The target was the S subunit of a restriction endonuclease from Pseudomonadota, or possibly one domain of it. The binding site lay along a mostly helical stretch near its C-terminus, together with a loop near its N-terminus.

Target sequence: MVYPKLRFPQFKDCEGWRVVRISDLLVEKKRPVKLENETEYCLVTVKRRHGGITLREVAKGKEIKVQSQFRVFTDDFLISKRQIVHCACGVLPEELDGSIVSNEYSVLNAKENVNITFFNYFCHQPIVEKSFLDCSSGIVIEKMLFKLDEWMKQEFYFPKNPKEQQAIADCLSSLDKLINEENEQIGRLKDHKKGLMQQLFPNI

The binder was a nanobody (VHH) with this starting sequence: QLQLVESGGGLVQAGGSLRLSCTASGSYKIMGWFRQGPGKEREFVAYIIAGLDITYYADSVKGRFTISRDNAKNTLYLQMNSLKSEDTAVYYCAAVPSNLKGGPVWGKGTRVTVSS

This is the structural model for those sequences.
Amino acid sequence: MVYPKLRFPQFKDCEGWRVVRISDLLVEKKRPVKLENETEYCLVTVKRRHGGITLREVAKGKEIKVQSQFRVFTDDFLISKRQIVHCACGVLPEELDGSIVSNEYSVLNAKENVNITFFNYFCHQPIVEKSFLDCSSGIVIEKMLFKLDEWMKQEFYFPKNPKEQQAIADCLSSLDKLINEENEQIGRLKDHKKGLMQQLFPNI
Amino acid sequence: QLQLVESGGGLVQAGGSLRLSCTASGSYKIMGWFRQGPGKEREFVAYIIAGLDITYYADSVKGRFTISRDNAKNTLYLQMNSLKSEDTAVYYCAAVPSNLKGGPVWGKGTRVTVSS
């Protein structure tokens, strides 16, 4: 049992973090979809380095080459089996609810008393990131394939109280919102300036 | 609908002190100060995390600026000591609402001018 260096005052006298298996926290979900030729489906990309999940494309069933597809919903945790060694994992956001993914992804859901937003930040720890590589097979990093069943047996220290999980998740989420808002505004101004210069300067 | 009201900006001589205030009309998870100097990008100054009483400062102000809060007044303070000309900026208060819905809320800013 271990104690964090920093802890919210209301949990200060609570028991420390205990060893758990990933299989105690998450359950795999497989929700097969039969693709219909004229129905449109949203496909997603799970970005590397904890970059989140974004829309990749909208395509009709007849345009989708890989026929084995699975539904994903808000708060599912997605792992790219080939890119997880680069930390391509994340929580499906509400705006992508009902998207589909191929077998290239593991789809997991939080068990009772597990906060999926906290779990997402928990995966930013170096020891958890190392476990993605340790549970992948291959000779070179770009060709490794994640073994979910091996990873589900991995053990980590974890705070069992969902209220503590929520407090930590809220703290980190609020900081990320502050950082992202600042970055977006600066990026927009820089893009605007670049576009204006292209119009004011002749082509060379 | 969190709202922020800033005060305390003004003109001060180098080496002087100034205290900024930001009163919030609701609850927040994190609240902090940013600033934008003339011709510069907006930069982080300091923040405080509600519930943890943890403060964090940019290197450029560490040791000279102190962030604090008065929970009874729901007010954030920035005590600025040993002011330098490079501290001249519009100072913005920012907060993330407790419900975490939407982006951060920003104040209108308060101007601080440090004269030589």

Every structure and binding effect described here was predicted by computation, and none was measured. Residues are numbered sequentially along each chain, rather than by an antibody scheme.

At the start, the binder's CDR2 loop reached a nonpolar patch formed by the target's L6, F8 and C171. CDR1, CDR3 and the framework lay against the target's helix, where L175 and L178 sat among the polar D170, S174, K177 and E181. Each trial made one or two substitutions in the current lead, meaning the best design up to that point.

## Trial 1: G102→E and P104→W

Both substitutions were in CDR3, where G102 only grazed the target's K177 and P104 rested against its L178 and E181. Predicted affinity decreased sharply, and the starting design remained the current lead.

The variant could not be placed reliably on the target, so its contacts were unknown. Tryptophan may have been too large for the space that proline filled, or the loop may have needed glycine's flexibility.

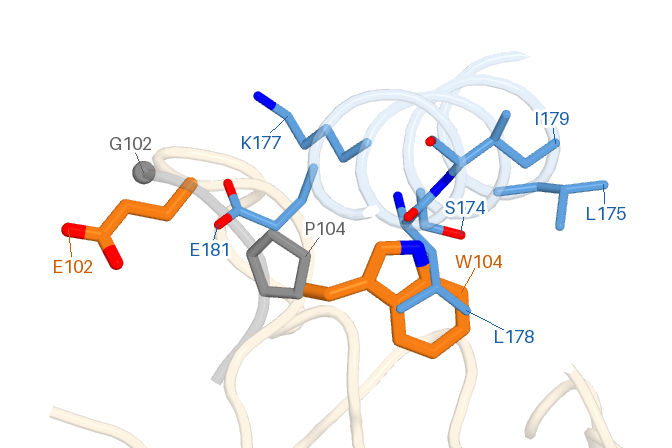
G102→E and P104→W overlaid on the earlier design's pose, with old side chains in gray, new ones in orange and target residues, including K177, L178 and E181, in blue. Only one of the repeated predictions is pictured each time, with dashes for its possible hydrogen bonds; the description keeps to bonds found in a majority of the models.

## Trial 2: P104→Y

This time the proline beside the target's L178 and E181 was changed alone, to tyrosine. By the model, the variant was far less likely to bind.

No dependable pose emerged, but the loss could be assigned to this single position. A large aromatic ring plausibly did not fit where the compact proline had met the helix.

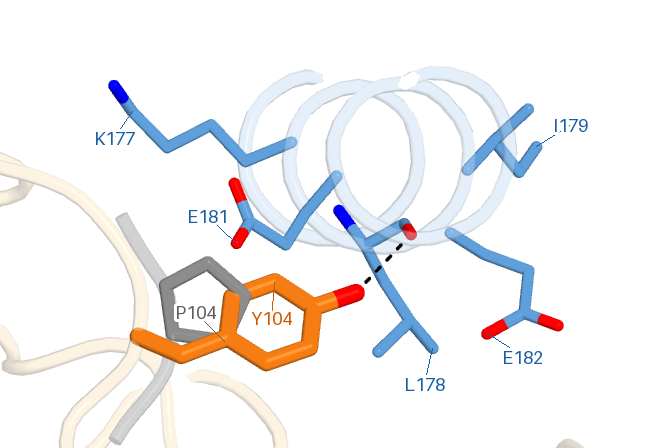
P104→Y beside the target's K177, L178, E181 and E182.

## Trial 3: L100→Y and G102→Q

In CDR3, L100 lay against the target's D170 and S174 and made a backbone hydrogen bond to K177, which the binder's G102 also brushed. With tyrosine and glutamine in their places, predicted affinity fell steeply.

The model found no convincing arrangement for the complex. Both substitutions added bulk, which may have displaced the loop and its hydrogen bond, although neither could be blamed individually.

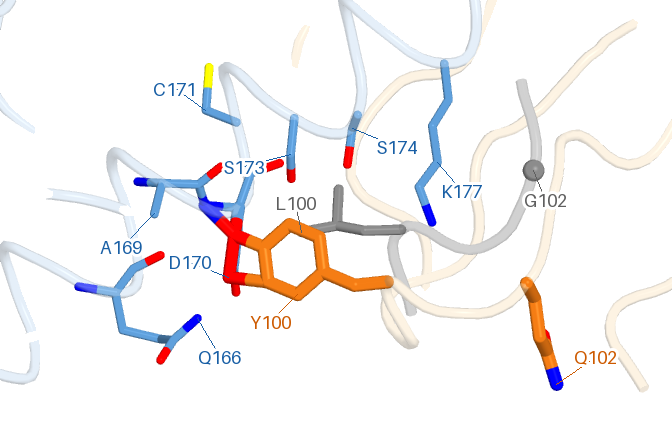
L100→Y and G102→Q near the target's D170, S174 and K177.

## Trial 4: L52→R and I54→Y

These substitutions were in CDR2, where L52 touched the target's L6 and F8, and I54 touched L6. The pair made binding much less likely in the model and was dropped.

The new side chains could not be located with confidence. Arginine brought a charge to a nonpolar patch and tyrosine brought a broad ring, so either could have spoiled the fit.

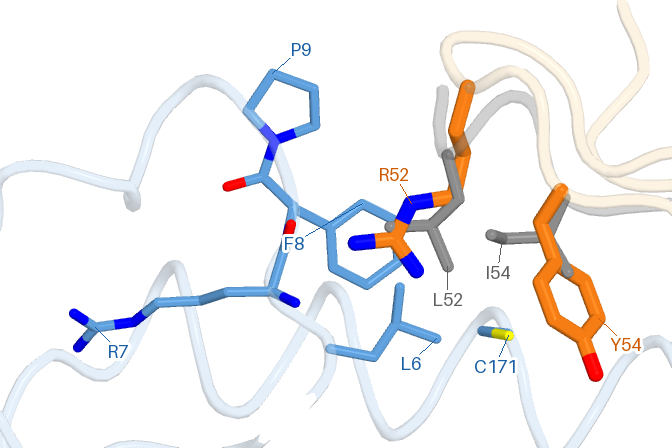
L52→R and I54→Y overlaid on the earlier design's pose, near the target's L6, F8 and C171.

## Trial 5: I54→L

The binder's I54, in contact with the target's L6, became its isomer leucine. Predicted affinity increased, and this variant became the current lead.

L54 touched the same target residue, so the contacts alone did not explain the gain. Leucine branches one carbon farther from the backbone than isoleucine does, and it may have settled more comfortably against L6 while keeping the contact nonpolar.

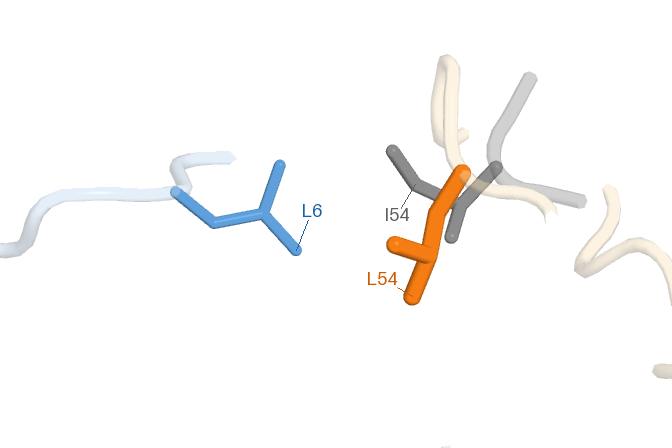
I54→L next to the target's L6.

## Trial 6: L52→I and V96→A

In the current lead, L52 of CDR2 met the target's L6 and F8, while V96 of CDR3 met its S174 and K177. Changing them to isoleucine and alanine caused a large decrease in predicted affinity.

There was no trustworthy pose to inspect. Isoleucine may have presented the wrong shape to the target's loop, or alanine may have left a gap against the helix. Even substitutions that preserve nonpolar character can disturb close packing.

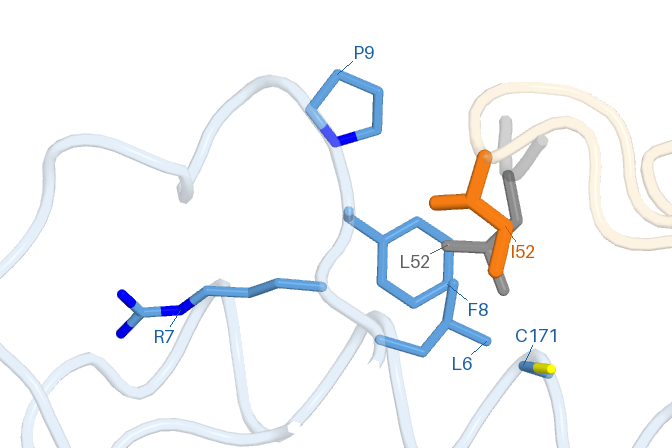
L52→I overlaid on the earlier design's pose, with the target's L6, F8 and C171.

## Trial 7: L52→K

Lysine replaced the leucine that faced the target's L6 and F8, with no accompanying change. The model judged this design far less likely to bind.

Its position on the target was uncertain. Burying a charge against leucine and phenylalanine is costly, which could account for this result and the one with arginine. Since isoleucine had also fared poorly, albeit in a pair, leucine's shape may have mattered as well.

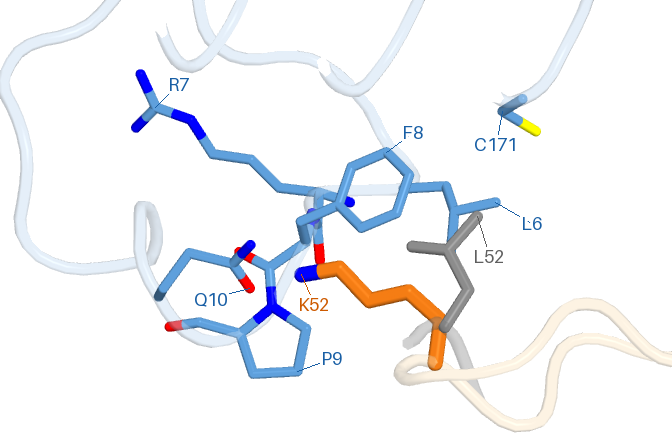
L52→K overlaid on the earlier design's pose, beside the target's L6, R7, F8 and P9.

## Trial 8: A94→N

A94, at the base of CDR3, made only glancing contact with the target's L178. When it became asparagine, predicted affinity dropped greatly.

No reliable complex was obtained. A larger, polar side chain may have crowded the base of the loop or lacked a hydrogen-bond partner beside the target's leucine. A residue that makes little contact can still have little room for change.

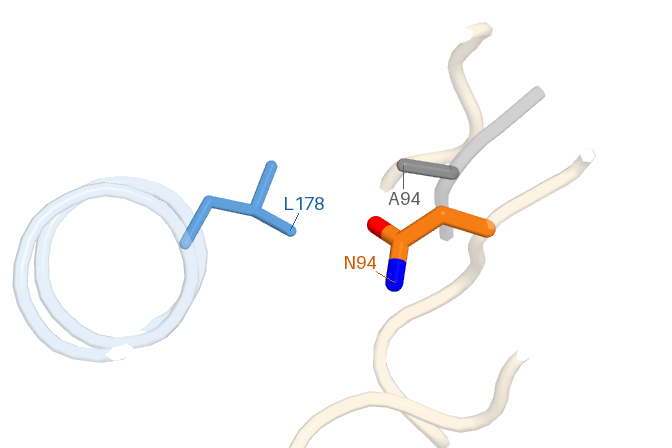
A94→N near the target's L178.

## Trial 9: A50→Y and P104→L

A50 in CDR2 scarcely reached the target's F8, and P104 in CDR3 sat against its L178 and E181. With tyrosine and leucine at these positions, the design was less likely to bind, by the model, and was set aside.

Despite its size, Y50 still only skimmed F8, and L104 kept the proline's partners. These contacts offered no clear cause for the decrease. The loss was milder than with tyrosine at position 104, suggesting that leucine was easier to accommodate there.

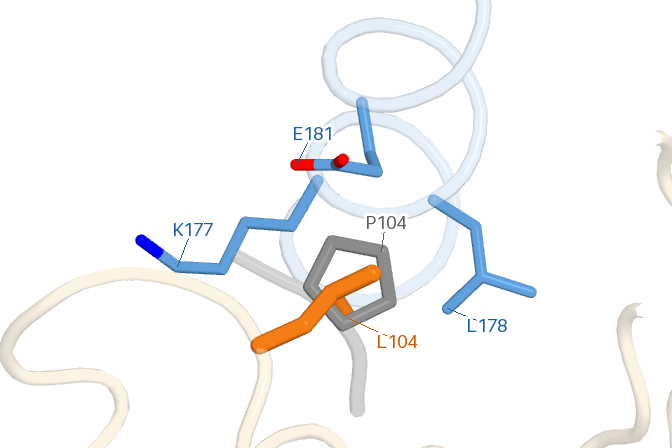
P104→L with the target's K177, L178 and E181.

## Trial 10: L54→K

The leucine introduced in trial 5, which lay against the target's L6, was changed to lysine. Predicted affinity decreased, so the current lead kept L54.

K54 still touched L6. Elsewhere, the binder's F34 gained contacts with the target's I186 and L189, and the binder's F44 with the target's H192. Those additions did not yield a better design, perhaps because a charged side chain suited L6 less well than leucine had.

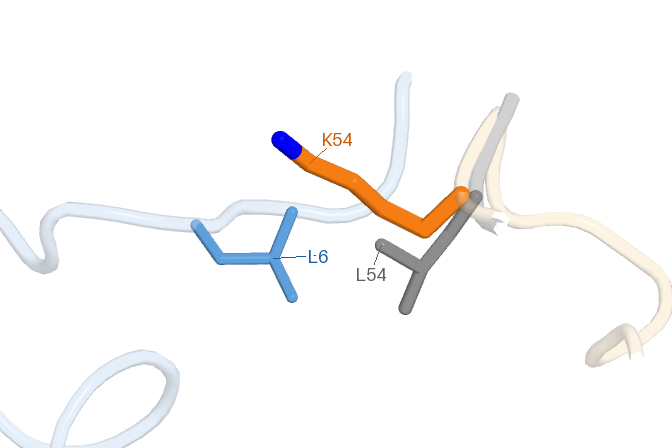
L54→K beside the target's L6, with the old binder overlaid on the new pose.

## Trial 11: Y47→W and P104→R

Y47, just ahead of CDR2, leaned on the target's L175, while P104 contacted its L178 and E181. A large fall in predicted affinity followed their replacement by tryptophan and arginine.

The model could not settle on a binding mode. Arginine might in principle have paired with the target's E181, but the result matched those of other large residues at position 104. The wider ring at position 47 could also have contributed.

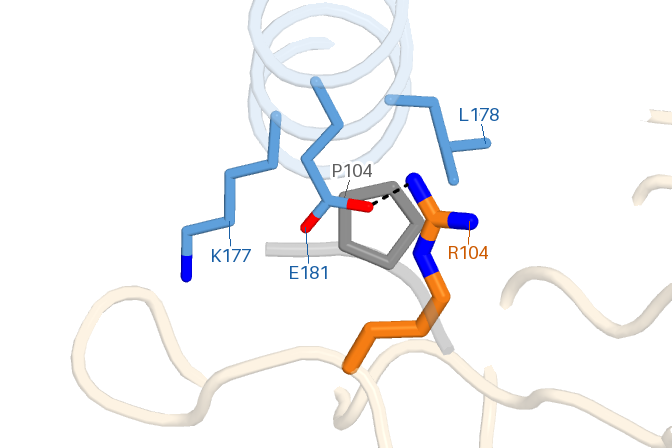
P104→R near the target's K177, L178 and E181.

## Trial 12: I30→L

In the current lead, I30 of CDR1 nestled against the target's S174, L175 and L178. Leucine here made the design less likely to bind, by the model, and I30 was retained.

L30 reached the same residues, leaving the loss unexplained by contacts. Isoleucine's branching may have matched this part of the helix better. The same exchange had helped at position 54, so its effect evidently depended on the surroundings.

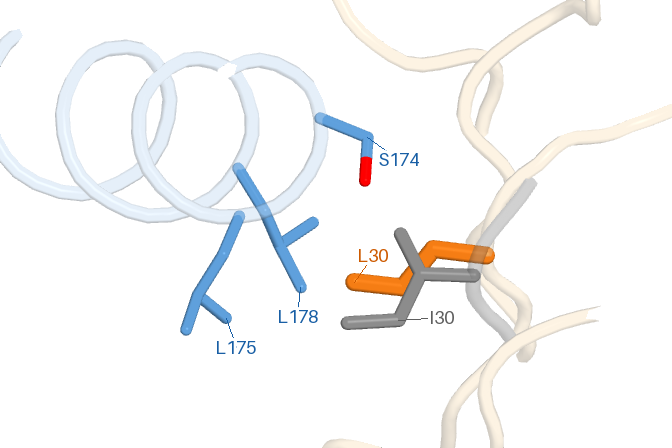
I30→L against the target's S174, L175 and L178.

## Trial 13: K29→N

K29 in CDR1 lay against the target's D170 and formed a salt bridge with it. Replacing it with asparagine increased predicted affinity, and the current lead now carried both N29 and L54.

N29 gave up the contact with D170 and instead made a hydrogen bond to the target's S174. Exposed salt bridges often contribute little, because water competes for the charges and a long lysine must lose mobility. A short, neutral side chain may have made its polar contact at lower cost.

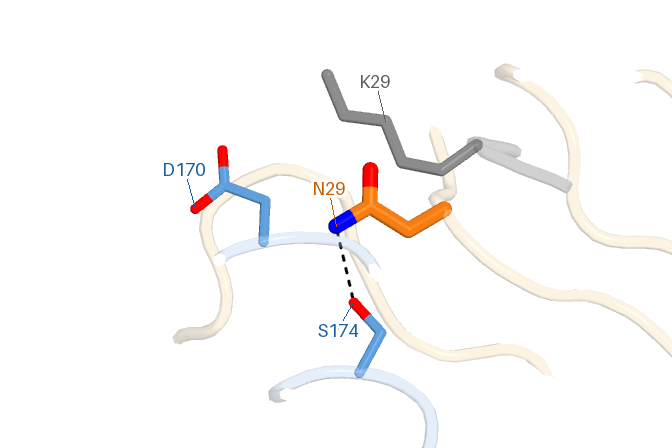
K29→N with the target's D170 and S174.

## Trial 14: V96→W

V96 in CDR3, now touching the target's S174, K177 and L178, was changed to tryptophan. Binding became far less likely according to the model, and the substitution was discarded.

The pose was too uncertain to assign contacts. Valine already sat close to the helix, so there was probably little space for a double ring.

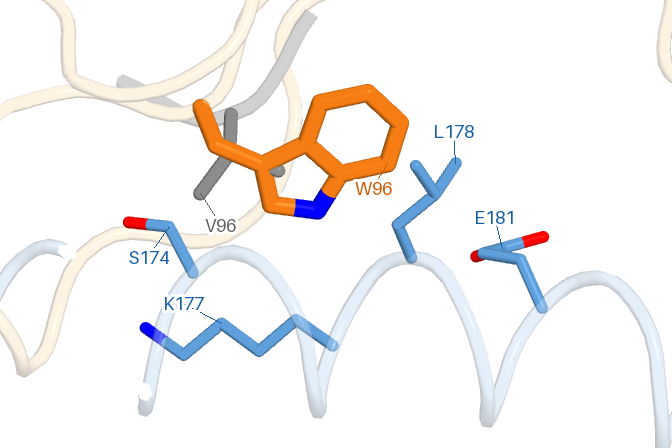
V96→W near the target's S174, K177, L178 and E181.

## Trial 15: G102→K and P104→V

In the current lead, G102 made a backbone hydrogen bond to the target's K177, and P104 touched its K177, L178 and E181. With lysine and valine in these CDR3 positions, the design was more likely to bind, by the model, and both substitutions were carried forward.

K102 only brushed K177, without the hydrogen bond, and V104 kept K177 and E181 but lost L178. Elsewhere, the binder's Y47 gained contact with L178, and its D59 formed a salt bridge with the target's R188. The benefit may therefore have come from a shift in how the whole nanobody sat. Valine's compactness was consistent with earlier results at position 104, but neither substitution was tested alone.

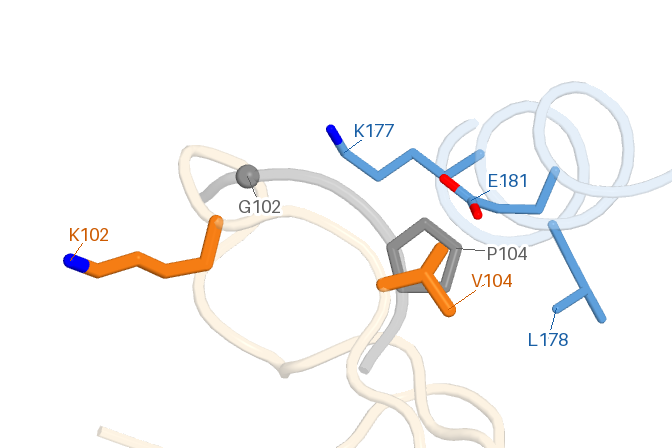
G102→K and P104→V beside the target's K177, L178 and E181.

## Trial 16: V96→Y

Tyrosine replaced V96, which in the current lead rested on the target's S174 and K177. Predicted affinity decreased strongly, and valine stayed.

No credible pose was found. Together with the tryptophan result, this suggested that aromatic rings were too large here. Alanine had also done poorly, although its partner substitution left open whether a smaller residue was harmful in itself.

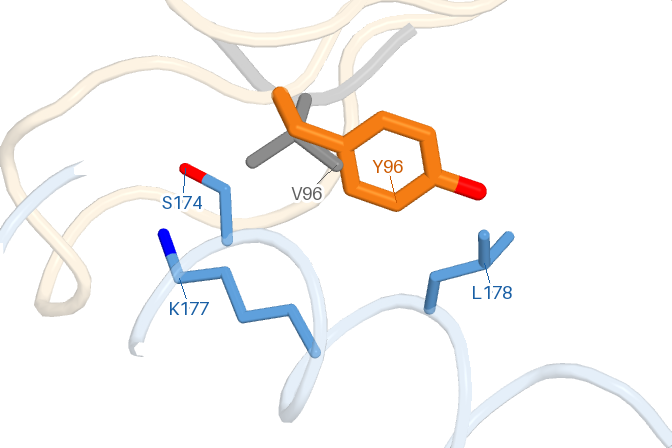
V96→Y next to the target's S174, K177 and L178.

## The final design and what the target favored

The best design came from trial 15 and carried K29→N, I54→L, G102→K and P104→V. By the model, it was far more likely to bind than the starting design, although confidence in its predicted interface was only moderate.

Final sequence: QLQLVESGGGLVQAGGSLRLSCTASGSYNIMGWFRQGPGKEREFVAYIIAGLDLTYYADSVKGRFTISRDNAKNTLYLQMNSLKSEDTAVYYCAAVPSNLKKGVVWGKGTRVTVSS

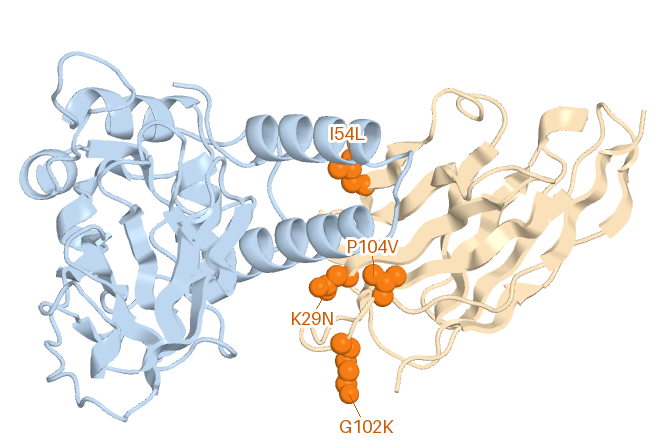
The whole final complex, with the target in pale blue, the binder in pale orange and side chains that differ from the start as orange spheres.

Along the target's helix, the predictions favored closely fitted aliphatic side chains. The binder's I30 met S174 and L175, its V96 and L100 met S174 and K177, and its V104 met K177 and E181. L100 also touched D170 and kept its backbone hydrogen bond to K177. At binder position 29, a short hydrogen-bonding residue was preferred to lysine, while K102 and V104 were supported only as a pair.

At the target's nonpolar patch, the predictions favored keeping the binder's L52 against L6 and F8, with its I49 beside C171. Leucine was also the best residue tried at position 54, although it was not among the final design's main contacts.

The binder's framework completed the modelled interface. Its aromatic F34, F44, Y47 and Y56 covered a surface that included the target's L175, L178, L189 and H192. The binder's Y47 and W106 hydrogen-bonded to H192 and E181, respectively, and its D59 paired with R188. The binder's E41 lay near the target's like-charged E184, a possible weakness that went untested.

The predictions argued against large side chains at binder positions 96 and 104, positive charge at 52 and 54, asparagine at 94 and leucine at 30. Overall, they favored modestly sized side chains matched in shape to the target, with nonpolar residues facing its nonpolar patch.